Client: My target is the putative endopeptidase Spr from Cytophagales, possibly just one domain of it. The site is mostly loops, and the binder is an 80-residue helical minibinder.

Target: MLFASCSSQRVARTATPQKQATAKAPREAASPKAEKAEKAEVVISTARAYLGTPYRYGGTDRKGIDCSGLLLCSFREADIKLPRTSAEQSSYGKAVSIYELRPGDLVFFSAKKWKGKVSHAGLVTEVRGKDEILFIHSSTSKGVVESNLLSPYYRNIFVKARRPF

Starting binder: SPEEEFKELMKQLRELQQKLVKLFHRFEDAGRDPEKFELLLIEVAYLMREVDVKMARGEGEDAIEEIRREIEEIKQNVPQ

Predicted structure:
Amino acid sequence: MLFASCSSQRVARTATPQKQATAKAPREAASPKAEKAEKAEVVISTARAYLGTPYRYGGTDRKGIDCSGLLLCSFREADIKLPRTSAEQSSYGKAVSIYELRPGDLVFFSAKKWKGKVSHAGLVTEVRGKDEILFIHSSTSKGVVESNLLSPYYRNIFVKARRPF
Amino acid sequence: SPEEEFKELMKQLRELQQKLVKLFHRFEDAGRDPEKFELLLIEVAYLMREVDVKMARGEGEDAIEEIRREIEEIKQNVPQ
Repeated sequence: MLFASCSSQRVARTATPQKQATAKAPREAASPKAEKAEKAEVVISTARAYLGTPYRYGGTDRKGIDCSGLLLCSFREADIKLPRTSAEQSSYGKAVSIYELRPGDLVFFSAKKWKGKVSHAGLVTEVRGKDEILFIHSSTSKGVVESNLLSPYYRNIFVKARRPF
Repeated sequence: SPEEEFKELMKQLRELQQKLVKLFHRFEDAGRDPEKFELLLIEVAYLMREVDVKMARGEGEDAIEEIRREIEEIKQNVPQ
């Protein structure tokens, strides 16, 4: 999948033909659960295409991207328009607890939790069990990388999670 | 003017960001724990957003002084 910037077009999908001669329901109608799983795949694969992209404050492309820019660009490919800032993104969608996280959920952090203001964000890519939840984010020091939410460092600054679909 | 002062704060934040990234990599290369620099970098990025928001709102000296204090706090917390 080629992603040059937030302006990338959505990947076209091939329709599945319906093939029943008698009075029957369509065989391959997508369920709401299957549609959500497909959206999660699109968003995560889009974000992973940015791996190694350097951090840039206000950035939204392969030359540099910030934390909320990564999420905004990735969700655009699933026809979801997120707000521009991580603080605004932290109010989008359904609230979920850290114990209910699944791929496609958003996770938010604060460098100073006692101020109560979101300052960083990422996208859950994989839940590997009780000790490891991977999320992708644009780190100022590392650029776009996947990190473990349950590491002491990220767990300590975690504030809340959201489910946009 | 307040706008000129906010732009000066943004310049200071960019310079601090660059310094902290260099220190992160120096610690990492030396086998020392660099993770405290990542926390400080998250604070710097937050303040850069605050400068933009407050400048766009036309806020004045109180906001500028608050951000100045936050920058100094970060500098005092830089690991040696």

Consultant: The binder's second helix runs past the target's Tyr57, Ala111, His120 and Tyr153. Its first helix meets the target's Thr140 to Lys142 loop, and its third faces lysines. Every structure and binding effect here is inferred by computation, not observed. The starting binder is our reference until a mutant scores above it.

Client: What about Glu70Asn? The binder's Glu70 forms salt bridges with the target's Lys112 and Lys115.

Consultant: Predicted affinity is about unchanged, so the reference stays. Asn70 hardly reaches either lysine, suggesting those bridges contribute little.

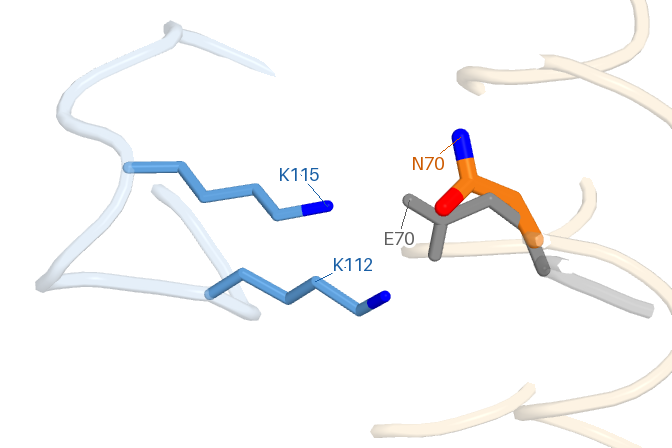
Glu70Asn near Lys112 and Lys115, with the old side chain gray, the new one orange and target residues blue. Each close-up shows one of several predicted models, with close polar atoms joined by dashes; some don't hold up in repeat predictions, and the text doesn't count them.

Client: And Arg49Glu? Arg49 lies against the target's Tyr57 and Thr85 and pairs with Asp66, though near the positive Arg84.

Consultant: This mutant is a poorer predicted binder. Glu49 keeps only Thr85, and the binder's Glu70 loses its bridges. A shorter, negative side chain probably suits the neighborhood of Asp66 less well.

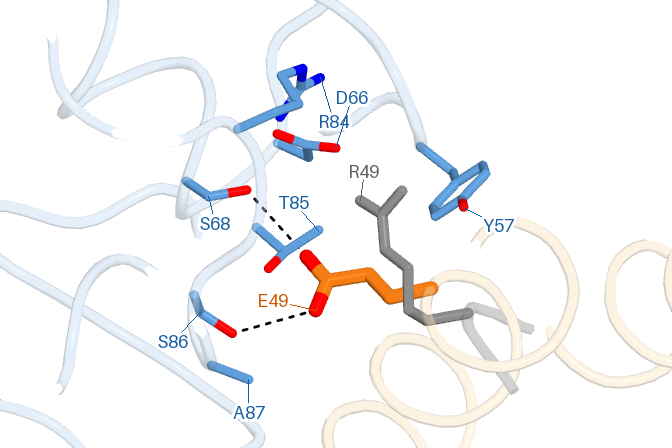
Arg49Glu with the target's Tyr57, Asp66, Arg84 and Thr85.

Client: Take Leu41Phe + Glu43Gln. Leu41 touches the target's Thr140, and Glu43 its Lys112.

Consultant: Predicted affinity falls sharply, and no reliable pose emerges. The ring may crowd Thr140, or the lost charge may matter; neither substitution is isolated.

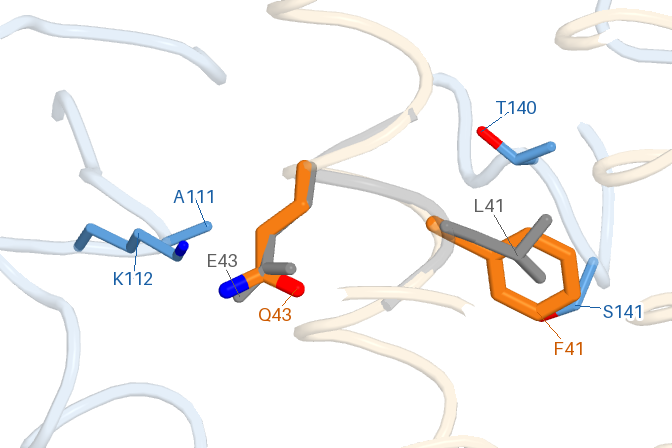
Leu41Phe + Glu43Gln laid onto the reference pose, near the target's Lys112 and Thr140.

Client: What does Leu41Gln do at that same Thr140 contact?

Consultant: It is predicted to boost binding, and becomes the reference. Gln41 still rests on Thr140, while the binder's Gln17 gains the target's Tyr55, and Glu43 and Tyr46 gain its Trp114. Some contacts go, including Arg49's salt bridge. A polar amide may suit this hydroxyl-rich loop better than leucine.

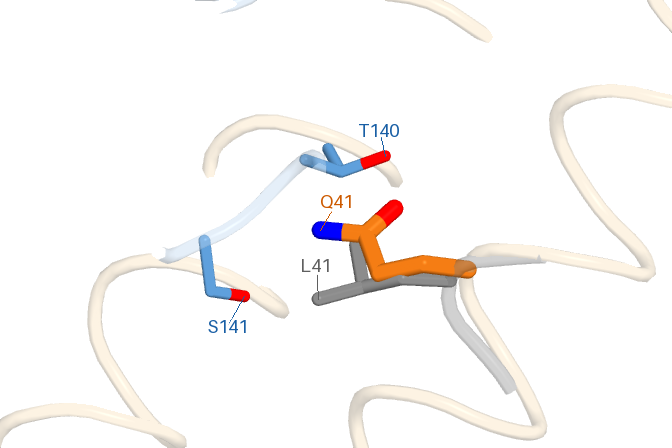
Leu41Gln beside the target's Thr140 and Ser141.

Client: How about Ile42Leu + Glu70Asn? Ile42 contacts the target's Ala111 and His120; Glu70 now pairs with its Lys113 and touches Trp114.

Consultant: Predicted affinity rises, and both substitutions enter the reference. Leu42 keeps those partners, adding the target's Ile157 and a backbone hydrogen bond to Ser119. Asn70 retains only Trp114. Leucine's shape may fit better, since Glu70Asn was neutral earlier, but Ile42Leu is not tested alone.

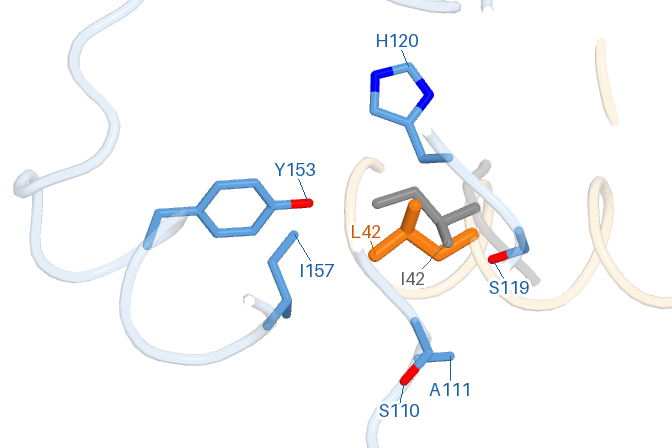
Ile42Leu among the target's Ala111, Ser119, His120 and Ile157.

Client: Consider Glu38Lys + Tyr46Ala. Glu38 hydrogen-bonds to the target's Ser141 and touches Tyr153; Tyr46 lies against its Trp114 and Lys117.

Consultant: The mutant scores far below the reference. Lys38 loses the hydrogen bond and Ala46 loses Lys117, and new salt bridges elsewhere apparently cannot compensate. Either the charge reversal or the missing ring could be responsible.

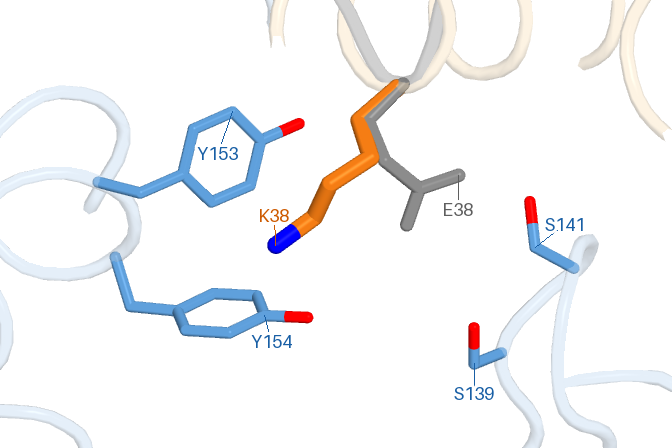
Glu38Lys near the target's Ser141 and Tyr153.

Client: What of Arg49Lys? In this reference, Arg49 again pairs with the target's Asp66, hydrogen-bonds to Tyr57 and touches Thr85.

Consultant: It is expected to hurt. Lys49 keeps Thr85 and hydrogen-bonds to the target's Ser86, but loses Tyr57 and Asp66. Charge alone seems insufficient; arginine's reach and broad guanidinium group may matter.

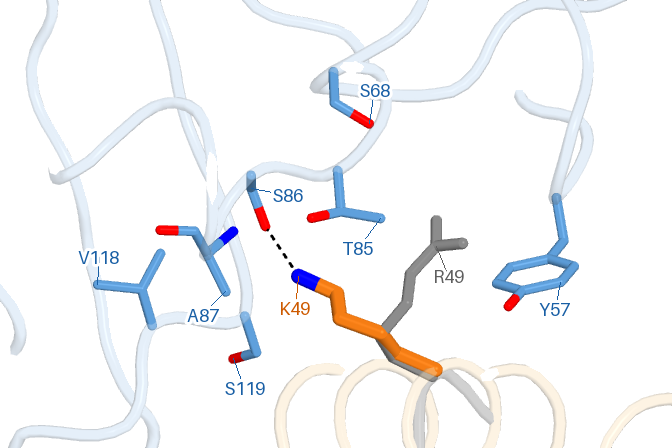
Arg49Lys with the target's Tyr57, Thr85 and Ser86.

Client: And Leu42Met + Arg49Glu? Leu42 meets the target's Ala111, Ser119, His120 and Ile157; Arg49 meets Tyr57, Asp66 and Thr85.

Consultant: Together they are predicted to diminish binding. Met42 loses Ala111 and Ser119, and Glu49 cannot pair with Asp66. Arg49Glu was already unfavorable alone, so methionine's share is unclear.

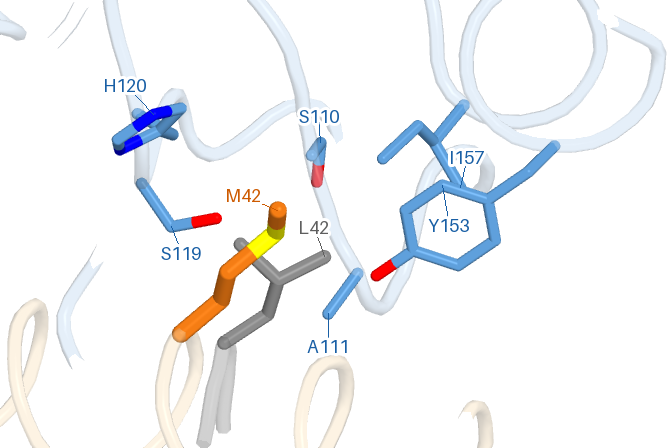
Leu42Met among the target's Ala111, Ser119, His120 and Ile157.

Client: How does Val21Asn + Tyr46Met fare? Val21 touches the target's Thr140 and Ser141, and Tyr46 its Trp114 and Lys117.

Consultant: It is a much poorer predicted binder. Asn21 only grazes the loop. Met46 keeps both partners and adds Ser119, though the binder's Leu42 loses Ser119 and Ile157. Weaker nonpolar packing at either position could explain it.

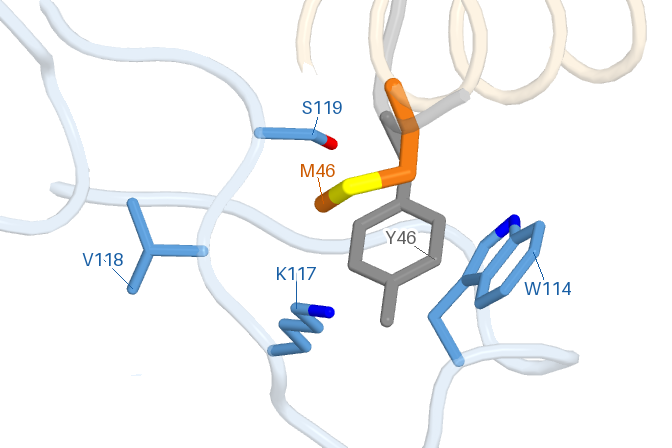
Tyr46Met near the target's Trp114, Lys117 and Ser119.

Client: What about Tyr46Glu alone, at that Trp114 and Lys117 contact?

Consultant: Predicted affinity falls steeply. Glu46 touches Lys117 and Ser119 but leaves Trp114. Even beside a lysine, a carboxylate seems a poor replacement for a broad aromatic face.

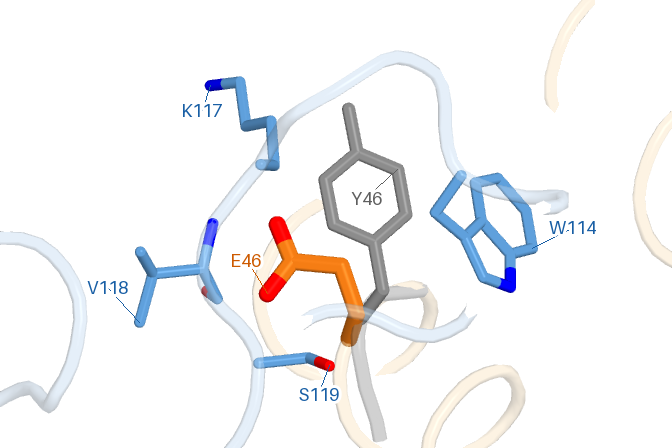
Tyr46Glu with the target's Trp114, Lys117 and Ser119.

Client: Take Phe24Leu + Tyr46Asp. Phe24 rests on the target's Ser141 and Lys142, and Tyr46 on Trp114 and Lys117.

Consultant: That scores far below the reference, with no trustworthy pose. Removing two rings may weaken two separate patches, but their effects cannot be separated here.

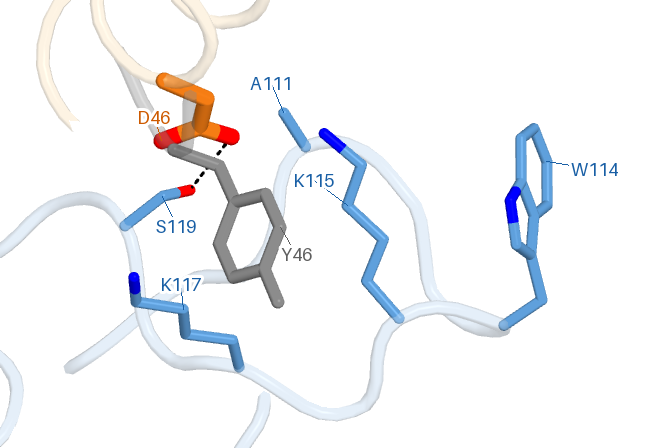
Tyr46Asp near the target's Trp114 and Lys117.

Client: And Glu38Asp, where the glutamate meets the target's Ser141 and Tyr153?

Consultant: It scores about level, and the reference stands. Asp38 keeps the hydrogen bond and the packing, so a shorter acid appears sufficient.

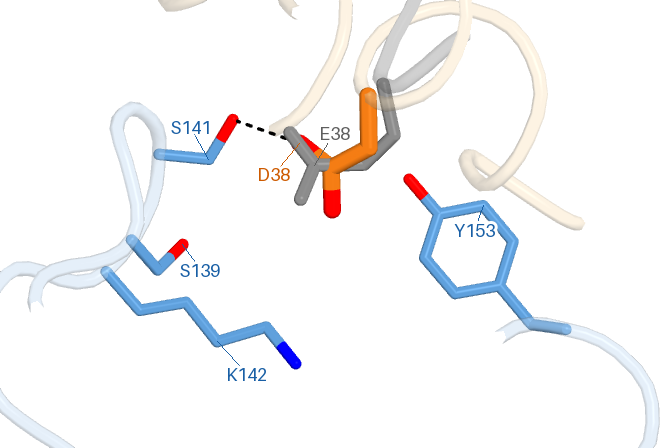
Glu38Asp beside the target's Ser141 and Tyr153.

Client: What does Phe24Leu do by itself, against the target's Ser141 and Lys142?

Consultant: It is expected to hurt badly. Leu24 loses Lys142, and the binder's Val21 and His25 both lose Ser141. The ring probably helps seat the first helix on this loop.

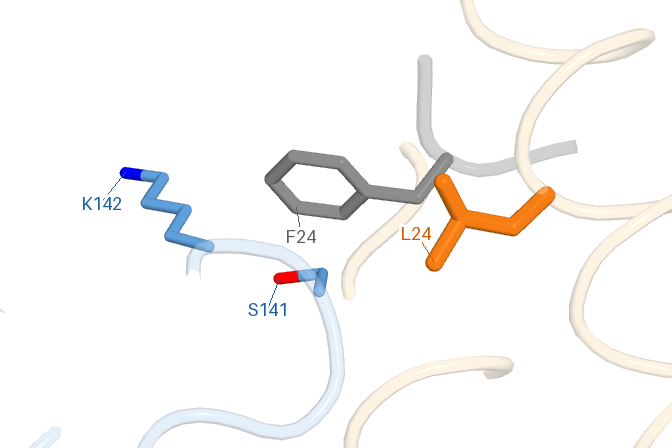
Phe24Leu with the target's Ser141 and Lys142.

Client: How about Gln17Pro? Gln17 touches the target's Tyr55 and Thr140.

Consultant: Predicted affinity falls a long way, and the pose becomes uncertain. Proline lacks the backbone hydrogen a helix needs, so it may distort the first helix.

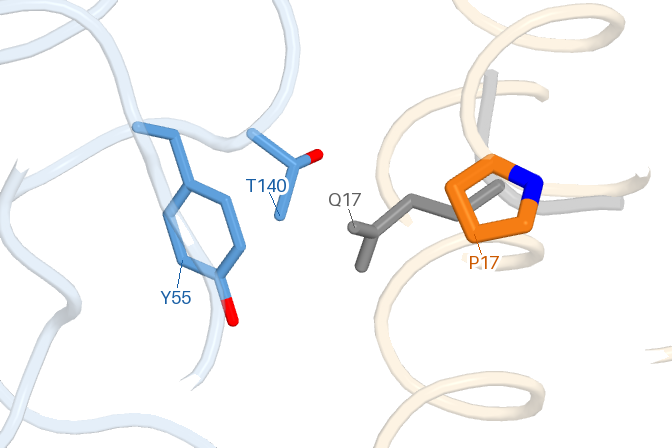
Gln17Pro near the target's Tyr55 and Thr140.

Client: Consider Leu39Glu. Leu39 lies against the target's Tyr153.

Consultant: This is a better predicted binder, and the new reference. Glu39 hydrogen-bonds to Tyr153 through side chain and backbone, and touches the target's Lys112, bonding to its backbone. These polar links plausibly outweigh the binder's Leu42 losing Ser119 and Ile157.

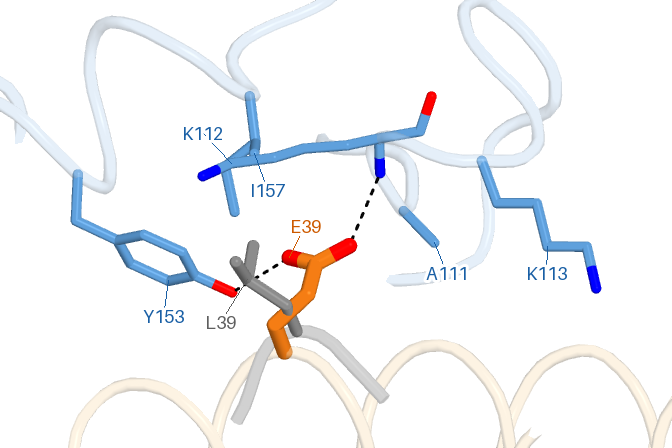
Leu39Glu between the target's Lys112 and Tyr153.

Client: Then Glu39Tyr, replacing those links to Lys112 and Tyr153?

Consultant: Predicted affinity holds roughly steady, so Glu39 stays. Tyr39 packs against the target's Lys112, Tyr153 and Ile157 and hydrogen-bonds to Asn156. Both residues span Lys112 and Tyr153 and offer a polar group, which may matter more than charge.

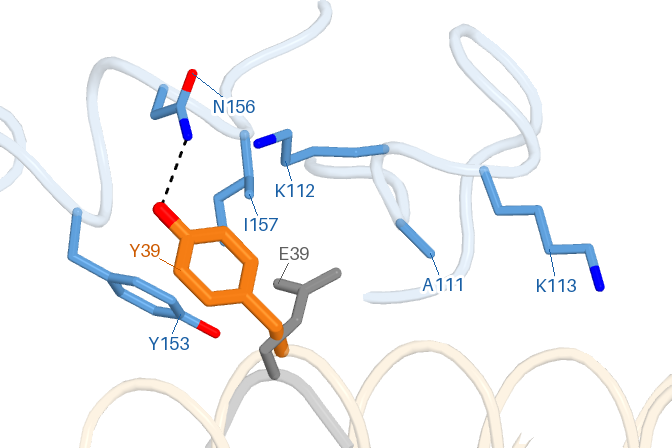
Glu39Tyr among the target's Lys112, Tyr153, Asn156 and Ile157.

Client: And Glu35Asn + Glu73Lys? Glu35 touches the target's Tyr153, and Glu73 pairs with its Lys113.

Consultant: The pair is predicted to diminish binding greatly, leaving no dependable pose. Lys73 could repel Lys113, but Asn35 may contribute too.

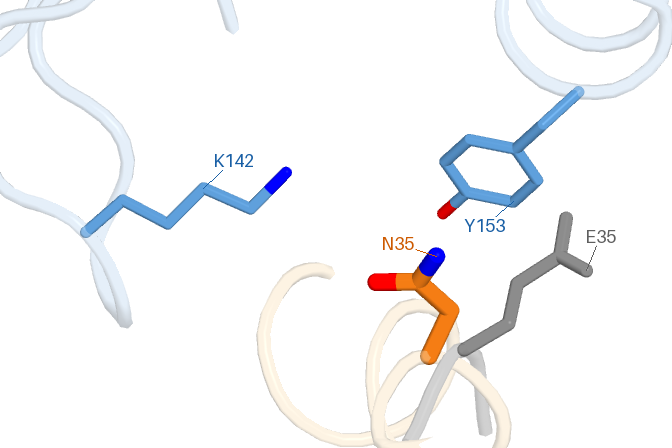
Glu35Asn laid onto the reference pose, near the target's Lys142 and Tyr153.

Client: Which design comes out best overall?

Consultant: The one carrying Leu39Glu + Leu41Gln + Ile42Leu + Glu70Asn. It scores far above the starting binder, with a confidently predicted interface.

Final binder: SPEEEFKELMKQLRELQQKLVKLFHRFEDAGRDPEKFEELQLEVAYLMREVDVKMARGEGEDAIEEIRRNIEEIKQNVPQ

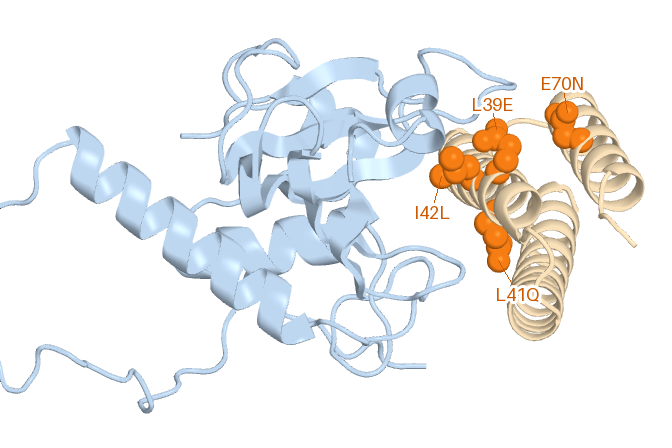
The final complex, target pale blue and binder pale orange, with side chains that differ from the start as orange spheres.

Client: So what does this target want from a binder?

Consultant: The predictions favor aromatic rings at binder positions 24, against the target's Ser141 and Lys142, and 46, against its Trp114 and Lys117. They favor glutamine at 41 beside Thr140, glutamate or tyrosine at 39 between Lys112 and Tyr153, and probably leucine at 42 against Ala111 and His120. Arginine is preferred at 49, although it touches only Thr85 in the final model. Either acid serves at 38, and position 70 appears not to need its charge.

They argue against proline at 17, leucine at 24, glutamate at 46, and lysine or glutamate at 49. Phenylalanine at 41, asparagine at 21 and lysine at 38 or 73 also look risky, though each appears only alongside another substitution.